# Designing a minibinder for a bacterial Bro-N domain-containing protein

Target, a Bro-N domain-containing protein: MNEIEIYKSPDNKIELQVNLENETVWLSQKQMAELFDKDSNTIGLHLKNIYSEQELIEKSTTEFFSVVQTEGKRKVTRNIKYFNLDAIISVGYRVNSKRGTQFRQWATQRLKDYPANFKTAA

Starting binder: MKKIDVKGMEADIEPLEGGKARVHLSLSIFVDGEHAAFIVLKFIVDKNMEIENPEFADPKDAKYFEAIKEEFIEEYKEEVLEEIEEEEQ

A model of the two together, with the target as the first chain:
């Protein structure tokens, strides 16, 4: 069961629904664009570089989630790639260290507050 | 012959004047079930799903363009048409 927590930035300009799973937090590329106040393509380019330079390994820092999206008059289920906290922080260092630091502090506290509620990896 | 799968495609679609839209895509390529690439590209598309000016963040990824185009049309054709139609109104 995925838990969803609401992140609000200290300046109240950003509000995100954050997935908590596997003792980490997950955001999509579009959510990172909102977090860092950049367009989604800019976030994608930084992610491309992070993985091409092997700063992180894509397989261990991403998962695919099935998400229902509303597009005009219809709902569509899509398999969307989500990025864990390590990837989010690496992007933050490249584009917006203030927002990255604030999000990291929040995420770390949320994960500390719920250690008994998360399953331990074998 | 290796099997190419396109997964996790996320599109940002911005309608333009003249019945077109600007598209930015991010996606993963799997070859025979193994992760091969994270791809970022942009292009312009019209109501007939004709793509122009494709630009890949890494030119080596252009070899996957036809597989990416097929998946994009399958997943996003209706959204492209809706965005273009709303802009024309």
């Amino acid at each position: 069961m995925n838990e969803i927590e609401i992140y609000k930035s200290p300046d109240n300009k950003i509000e995100l629904q954050v997935n908590l799973e596997n003792e980490t937090v997950w955001l999509s590329q579009k959510q990172m664009a909102e977090l860092f106040d950049k367009d989604s393509n800019t976030i994608g380019l930084h992610l491309k570089n992070i993985y091409s330079e092997q700063e992180l390994i894509e397989k261990s820092t991403t998962e695919f989630f099935s998400v229902v999206q509303t597009e005009g008059k219809r709902k569509v289920t899509r398999n969307i790639k989500y990025f864990n906290l390590d990837a989010i922080i690496s992007v933050g260092y490249r584009v917006n260290s203030k927002r990255g630091t604030q999000f990291r502090q929040w995420a770390t506290q949320r994960l500390k507050d719920y250690p008994a509620n998360f399953k331990t990896a074998a | 012959m290796k099997k190419i799968d396109v997964k996790g495609m996320e599109a940002d679609i911005e309608p333009l004047e003249g019945g077109k839209a600007r598209v930015h895509l991010s996606l993963s390529i799997f070859v025979d079930g193994e992760h091969a690439a994270f791809i970022v590209l942009k292009f312009i598309v019209d109501k007939n799903m004709e793509i122009e000016n494709p630009e890949f963040a890494d030119p080596k990824d252009a070899k996957y363009f036809e597989a990416i185009k097929e998946e994009f049309i399958e997943e996003y054709k209706e959204e492209v048409l809706e965005e273009i139609e709303e802009e024309e109104q």

All structures and outcomes here are computed predictions, untested by experiment.

## 1. Y76V and E78K

Q: Binder Tyr76 hydrogen-bonds to and packs against target Arg78, while binder Glu78 forms a salt bridge with target Arg74. Would a Y76V/E78K variant bind better or worse than the starting baseline?

A: Worse; predicted binding drops. Neither new residue keeps a steady contact, and binder Glu75 loses its backbone hydrogen bond to target Arg78. Valine is probably too short, and lysine ill-suited to an arginine partner.

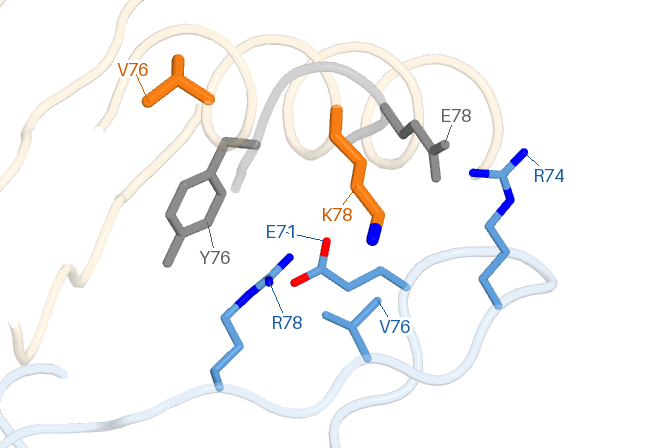
Y76V and E78K near target Arg74 and Arg78, with old side chains gray, new ones orange and target residues blue. Each close-up shows one of several predicted models, with close polar atoms joined by dashes; the discussion ignores those that don't recur across predictions.

## 2. G8F and Y76K

Q: Binder loop residue Gly8 grazes target Phe64, Asn79 and Lys81. True or false: with G8F and Y76K, which replaces the tyrosine on target Arg78, the binder falls short of the baseline.

A: True; predicted binding is far worse, with no reliable pose. Phenylalanine may crowd the loop, and lysine may repel the arginine.

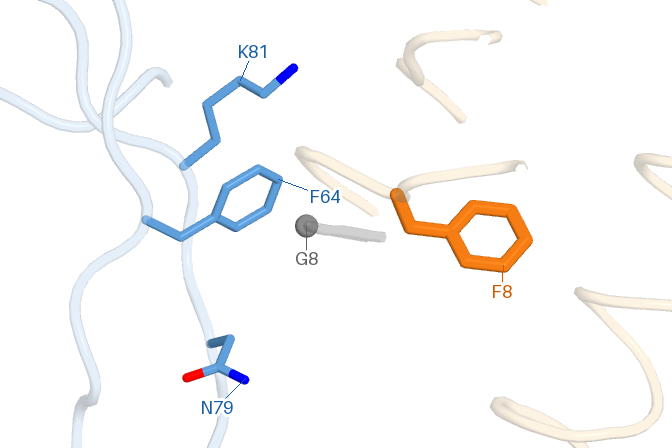
G8F beside target Phe64, Asn79 and Lys81.

## 3. G8S and E75Y

Q: G8S changes the same glycine, and E75Y replaces the helix residue with a backbone hydrogen bond to target Arg78. How do they rate?

A: Most likely very harmful: no dependable complex is predicted. Serine is small, so the loop may need glycine's backbone freedom, though E75Y could be responsible.

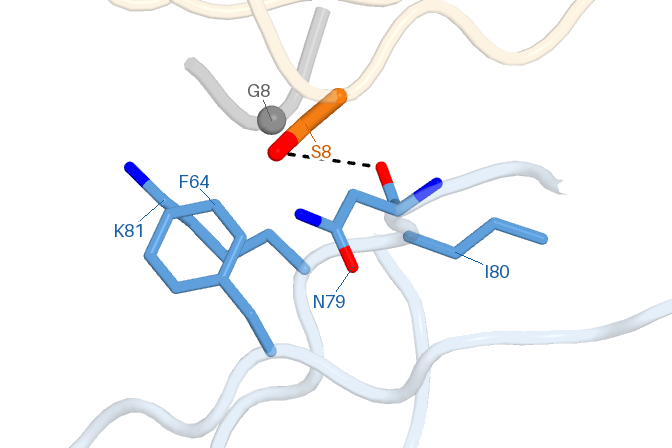
G8S beside target Phe64, Asn79, Ile80 and Lys81.

## 4. D58N and E78R

Q: Binder Asp58 brushes target Lys48, and binder Glu78 pairs with target Arg74. How do D58N and E78R affect the favourability of binding?

A: It goes down in the prediction. Binder Asn58 remains marginal. The new arginine packs against target Arg74, but like charges replace the salt bridge, a plausible cost.

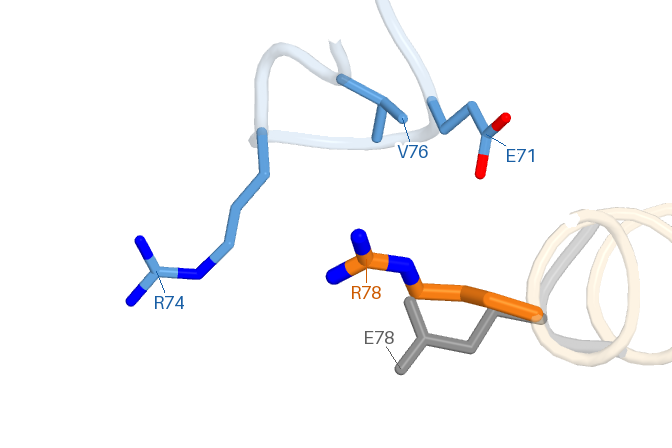
E78R near target Glu71, Arg74 and Val76.

## 5. D12L and F30V

Q: On the binder's strands, Asp12 lightly touches target Lys30 and Ser40, and Phe30 rests on target Phe64. Does a D12L/F30V variant bind better or worse?

A: Far worse in the prediction, which finds no convincing pose. Losing aromatic packing or an acid near lysine could each matter.

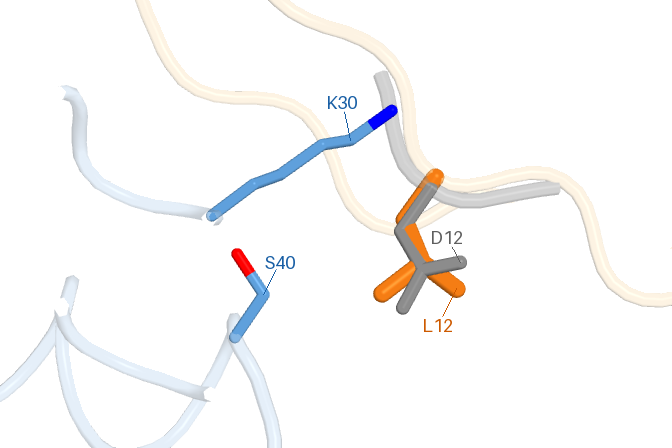
D12L overlaid on the baseline pose, near target Lys30 and Ser40.

## 6. A37R and E78Q

Q: Binder loop residue Ala37 skims target Glu58. True or false: A37R, with E78Q at the bridge to target Arg74, weakens binding.

A: True; binding is predicted to fall sharply, leaving the pose uncertain. Glutamine cannot form the salt bridge, and the new arginine may repel target Lys48.

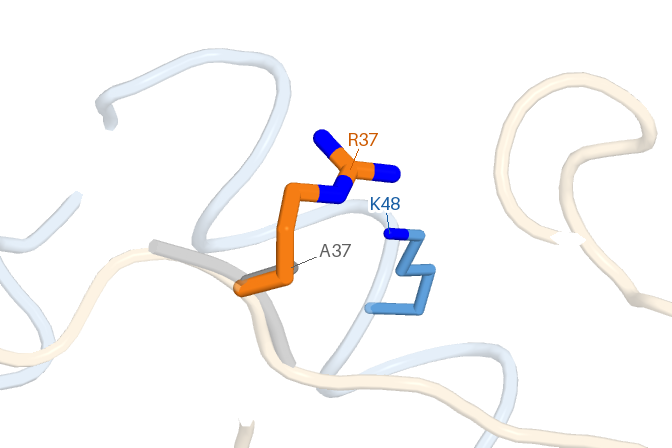
A37R overlaid on the baseline pose, near target Lys48.

## 7. S26Y and E82H

Q: Binder strand residue Ser26 hydrogen-bonds to target Gln29, and binder helix residue Glu82 pairs with target Arg74. How do S26Y and E82H rate?

A: Very harmful, most likely, with no trustworthy pose predicted. Tyrosine may be too large for serine's space, and histidine gives up the negative charge.

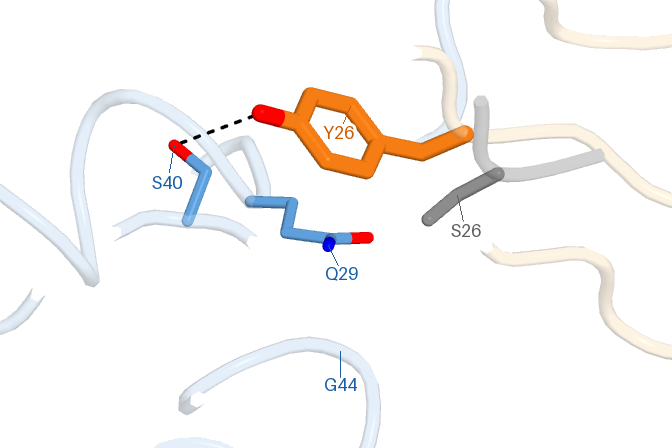
S26Y near target Gln29, Ser40 and Gly44.

## 8. G8L and E10F

Q: Binder strand residue Glu10 lies against target Lys30, and binder Gly8 sits by target Phe64. What do G8L and E10F do to the favourability of binding?

A: It falls steeply in the prediction, and no clear pose emerges. Both add greasy bulk near target lysines, which may suit this patch poorly.

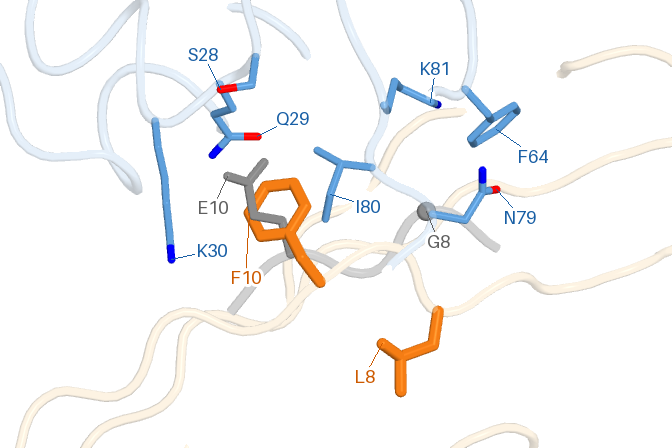
G8L and E10F overlaid on the baseline pose, near target Lys30, Phe64 and Lys81.

## 9. E10V and E82Y

Q: E10V and E82Y replace the glutamates touching target Lys30 and Arg74, respectively. Is this variant better or worse than the baseline?

A: Much worse, with no settled pose predicted. Removing two acids probably weakens attraction to this positively charged surface.

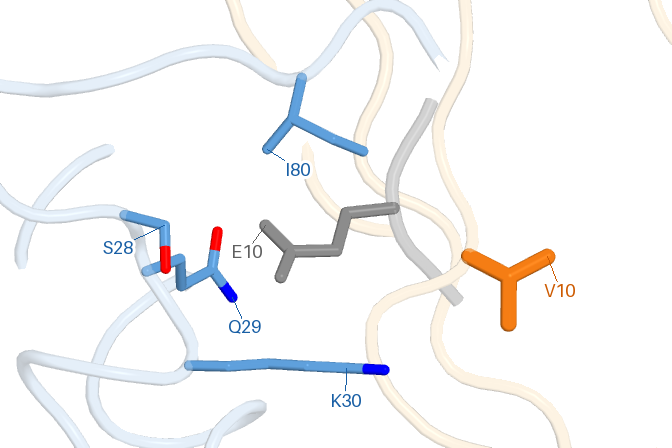
E10V overlaid on the baseline pose, near target Ser28, Gln29, Lys30 and Ile80.

## 10. H35Y and D61Y

Q: Binder strand residue His35 hydrogen-bonds to target Glu58, and binder helix residue Asp61 forms a salt bridge with target Lys48. True or false: H35Y with D61Y weakens binding.

A: True, and greatly, in a prediction that yields no reliable pose. The lost salt bridge and the bulkier rings are both suspects.

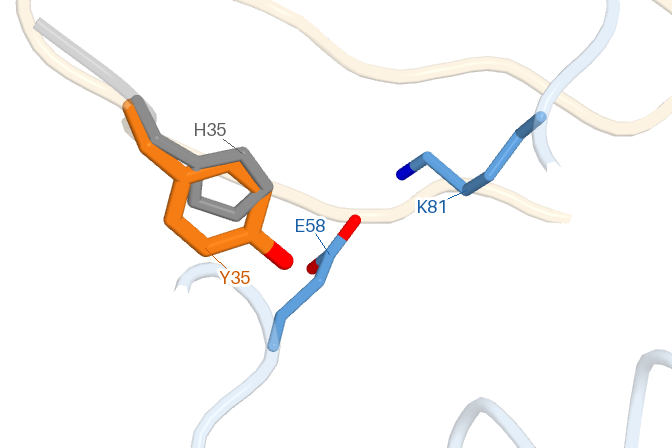
H35Y overlaid on the baseline pose, near target Glu58 and Lys81.

## 11. A37P and V45I

Q: Binder Ala37 only skims target Glu58, and binder strand residue Val45 has no lasting target contact. How do A37P and V45I rate?

A: Beneficial, most likely; predicted binding improves, making this the baseline. Binder Pro37 grazes target Lys48 and Glu58, while binder Ile45 stays off the interface. Binder Phe38 gains a backbone hydrogen bond to target Glu58, so proline may be setting the loop's shape.

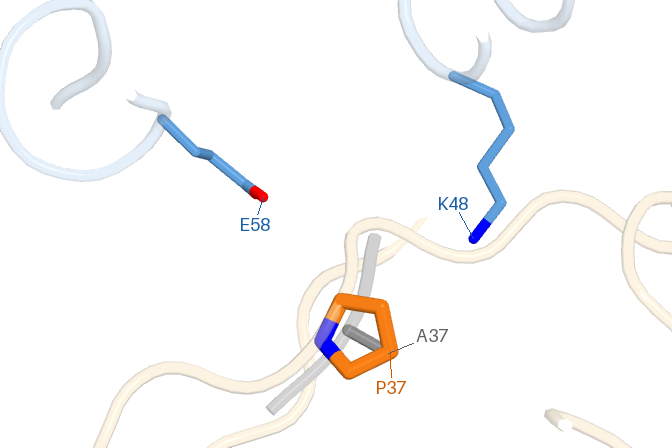
A37P near target Lys48 and Glu58.

## 12. V40Q and D61Y

Q: Binder strand residue Val40 packs against target Gly44 and Leu45. How does V40Q, with D61Y at the bridge to target Lys48, affect the favourability of binding?

A: Predicted favourability plunges, with no credible pose. Glutamine may be too long to fit against the target helix, but D61Y recurs from variant 10 and could suffice.

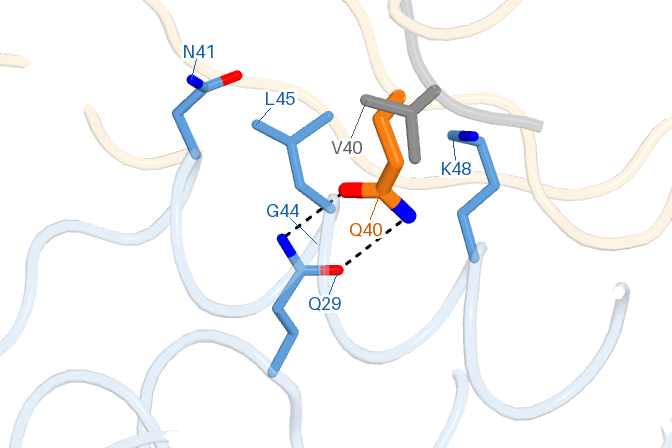
V40Q near target Gln29, Asn41, Gly44 and Leu45.

## 13. E10M and F38I

Q: Binder Phe38 nestles among target Gly44, Leu47, Lys48, Lys81 and Phe83, while binder Glu10 touches target Lys30. Is an E10M/F38I variant better or worse?

A: Far worse; the predicted complex is unreliable. Isoleucine probably cannot fill the ring's pocket, and another acid is lost.

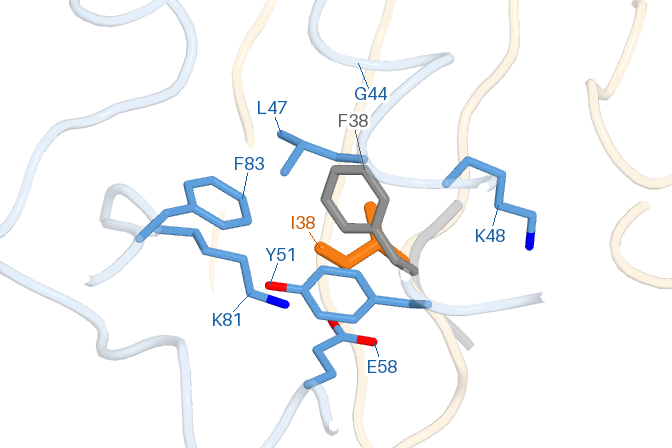
F38I overlaid on the baseline pose, among target Leu47, Lys48, Tyr51, Lys81 and Phe83.

## 14. E75Y and Y76Q

Q: Binder Glu75 and Tyr76 both hydrogen-bond to target Arg78. True or false: E75Y with Y76Q binds less well than the baseline.

A: True; predicted binding is much weaker. Both new residues merely brush the arginine, and binder Glu79 loses its salt bridge to it. Moving the ring one position apparently cannot preserve this grip.

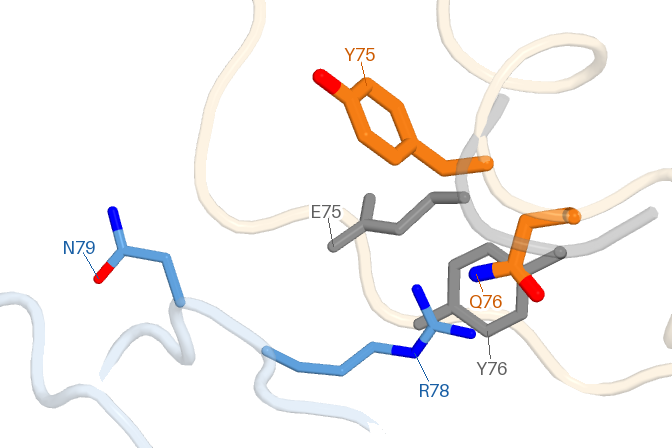
E75Y and Y76Q near target Arg78 and Asn79.

## 15. E75S and E79N

Q: Binder Glu75 and Glu79 both engage target Arg78, and the latter also lies near like-charged target Glu71. How do E75S and E79N rate?

A: Most likely very harmful, as no firm pose is predicted. Losing acids around the arginine probably outweighs any relief from repulsion.

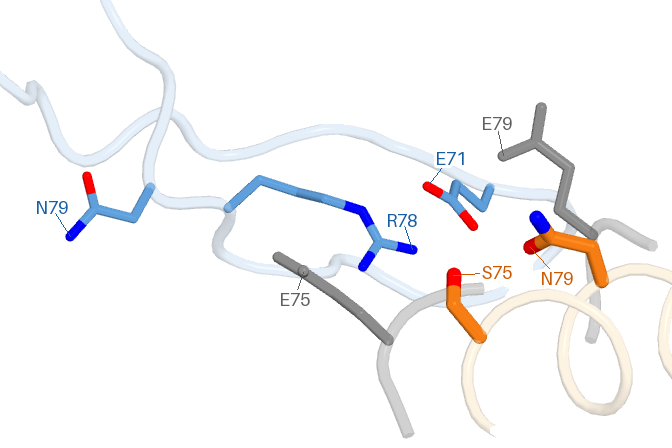
E75S and E79N near target Glu71, Arg78 and Asn79.

## 16. H35P and V40S

Q: Binder His35 now packs against target Glu58, and binder Val40 against target Gly44 and Leu45. How do H35P and V40S affect the favourability of binding?

A: It goes up in the prediction, and this becomes the baseline. Binder Pro35 makes no steady contact, but binder Ser40 hydrogen-bonds to target Gln29, replacing binder Ser26 there, and touches target Asn41. Binder Glu10 gains hydrogen bonds to target Ser28 and the Gln29 backbone. A small polar side chain may let the sheet settle better, though proline could contribute.

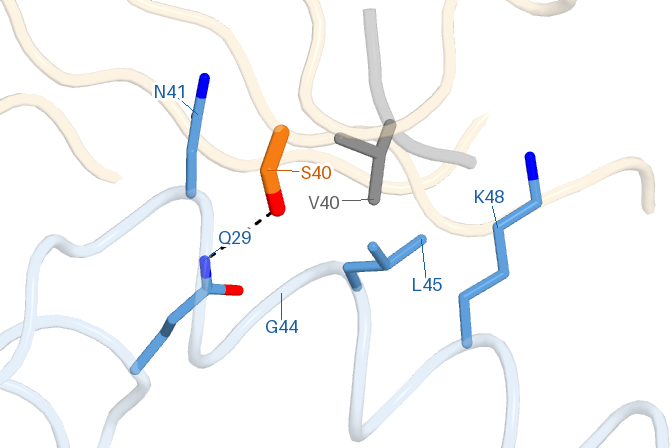
V40S near target Gln29, Asn41, Gly44 and Leu45.

## 17. G8L and A57S

Q: Binder loop residue Ala57 rests on target Asn41, and binder Gly8 still grazes the area around target Phe64. Is a G8L/A57S variant better or worse?

A: Far worse, with no dependable pose predicted. Every Gly8 substitution has accompanied a large drop, suggesting the loop needs glycine, although none is tested alone.

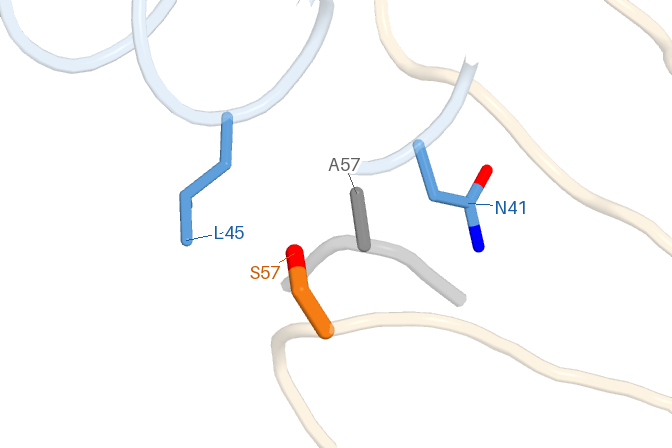
A57S overlaid on the baseline pose, near target Asn41 and Leu45.

## 18. S28D and E82I

Q: Binder strand residue Ser28 hydrogen-bonds to target Lys81, and binder Glu82 now only brushes target Glu71, Gly72 and Arg74. True or false: S28D with E82I weakens binding.

A: False; predicted binding improves, giving a new baseline. Binder Asp28 forms a salt bridge with target Lys81, despite nearby target Glu58, and binder Ile82 packs against target Glu71. Either contact could explain the gain.

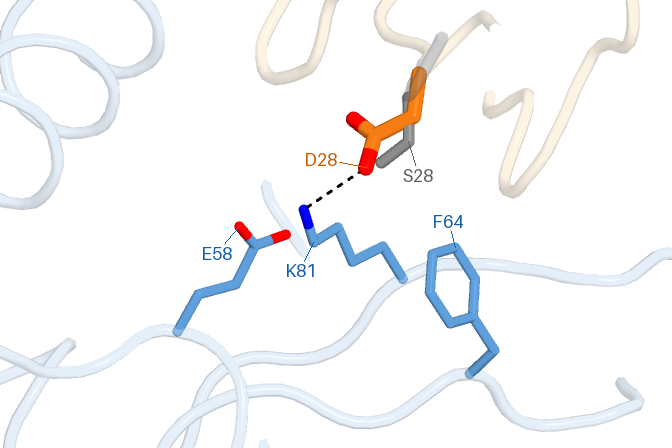
S28D near target Glu58, Phe64 and Lys81.

## 19. H24F and K60E

Q: Binder strand residue His24 hydrogen-bonds to target Asp39 and touches target Ser40, while binder helix residue Lys60 has no steady contact. How do H24F and K60E rate?

A: Neutral, most likely; predicted binding is about the same, so the baseline stays. Binder Phe24 keeps the packing without the hydrogen bond, and binder Glu60 stays clear. The lost bond may matter little, or be offset by binder Ala57 newly touching target Leu45.

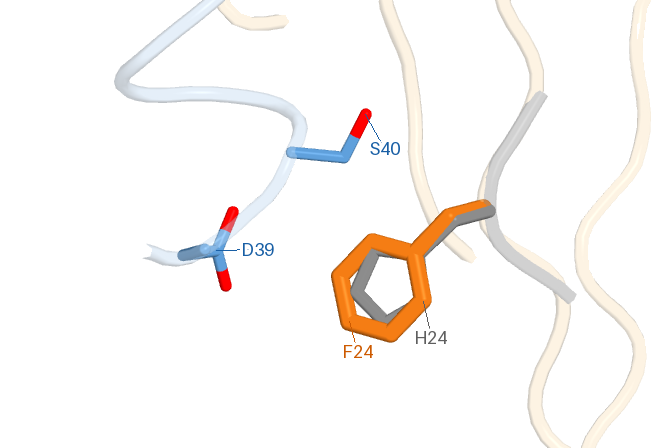
H24F near target Asp39 and Ser40.

## The best design

Variant 18 is best overall, carrying S28D, H35P, A37P, V40S, V45I and E82I. It is predicted to bind far better than the starting design, in a well-defined pose.

Final binder: MKKIDVKGMEADIEPLEGGKARVHLSLDIFVDGEPAPFISLKFIIDKNMEIENPEFADPKDAKYFEAIKEEFIEEYKEEVLIEIEEEEQ

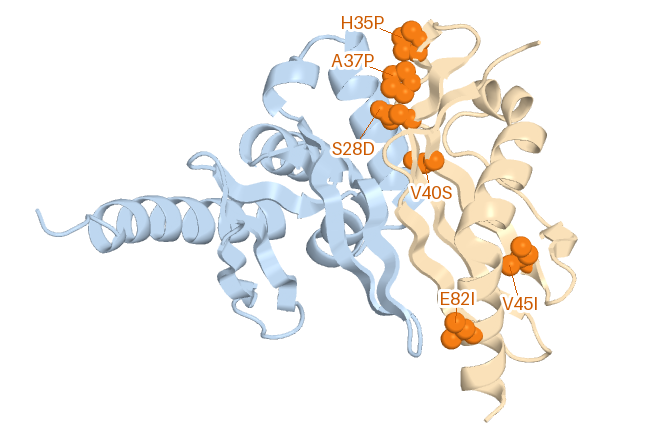
The final complex, with the target pale blue, the binder pale orange and changed side chains as orange spheres.

## What this target wants

Substitutions come in pairs, so individual preferences are inferences. The predictions favor acids facing the target's basic residues: binder Glu10 and Asp12 at Lys30, Asp28 at Lys81, Asp58 and Asp61 at Lys48, Glu75 and Glu79 at Arg78, and Glu78 at Arg74.

They also favor two aromatic anchors: binder Phe38 among target Lys48, Tyr51, Lys81 and Phe83, and binder Tyr76 on target Arg78. Small, polar binder Ser40 suits target Gln29 and Asn41, binder Ile82 suits packing on target Glu71, and prolines are accommodated at binder positions 35 and 37.

The predictions argue against replacing binder Gly8 or either aromatic anchor, adding bulk at binder positions 26 and 40, stripping the acids at 10, 61 and 75, or placing positive charge opposite the target's arginines.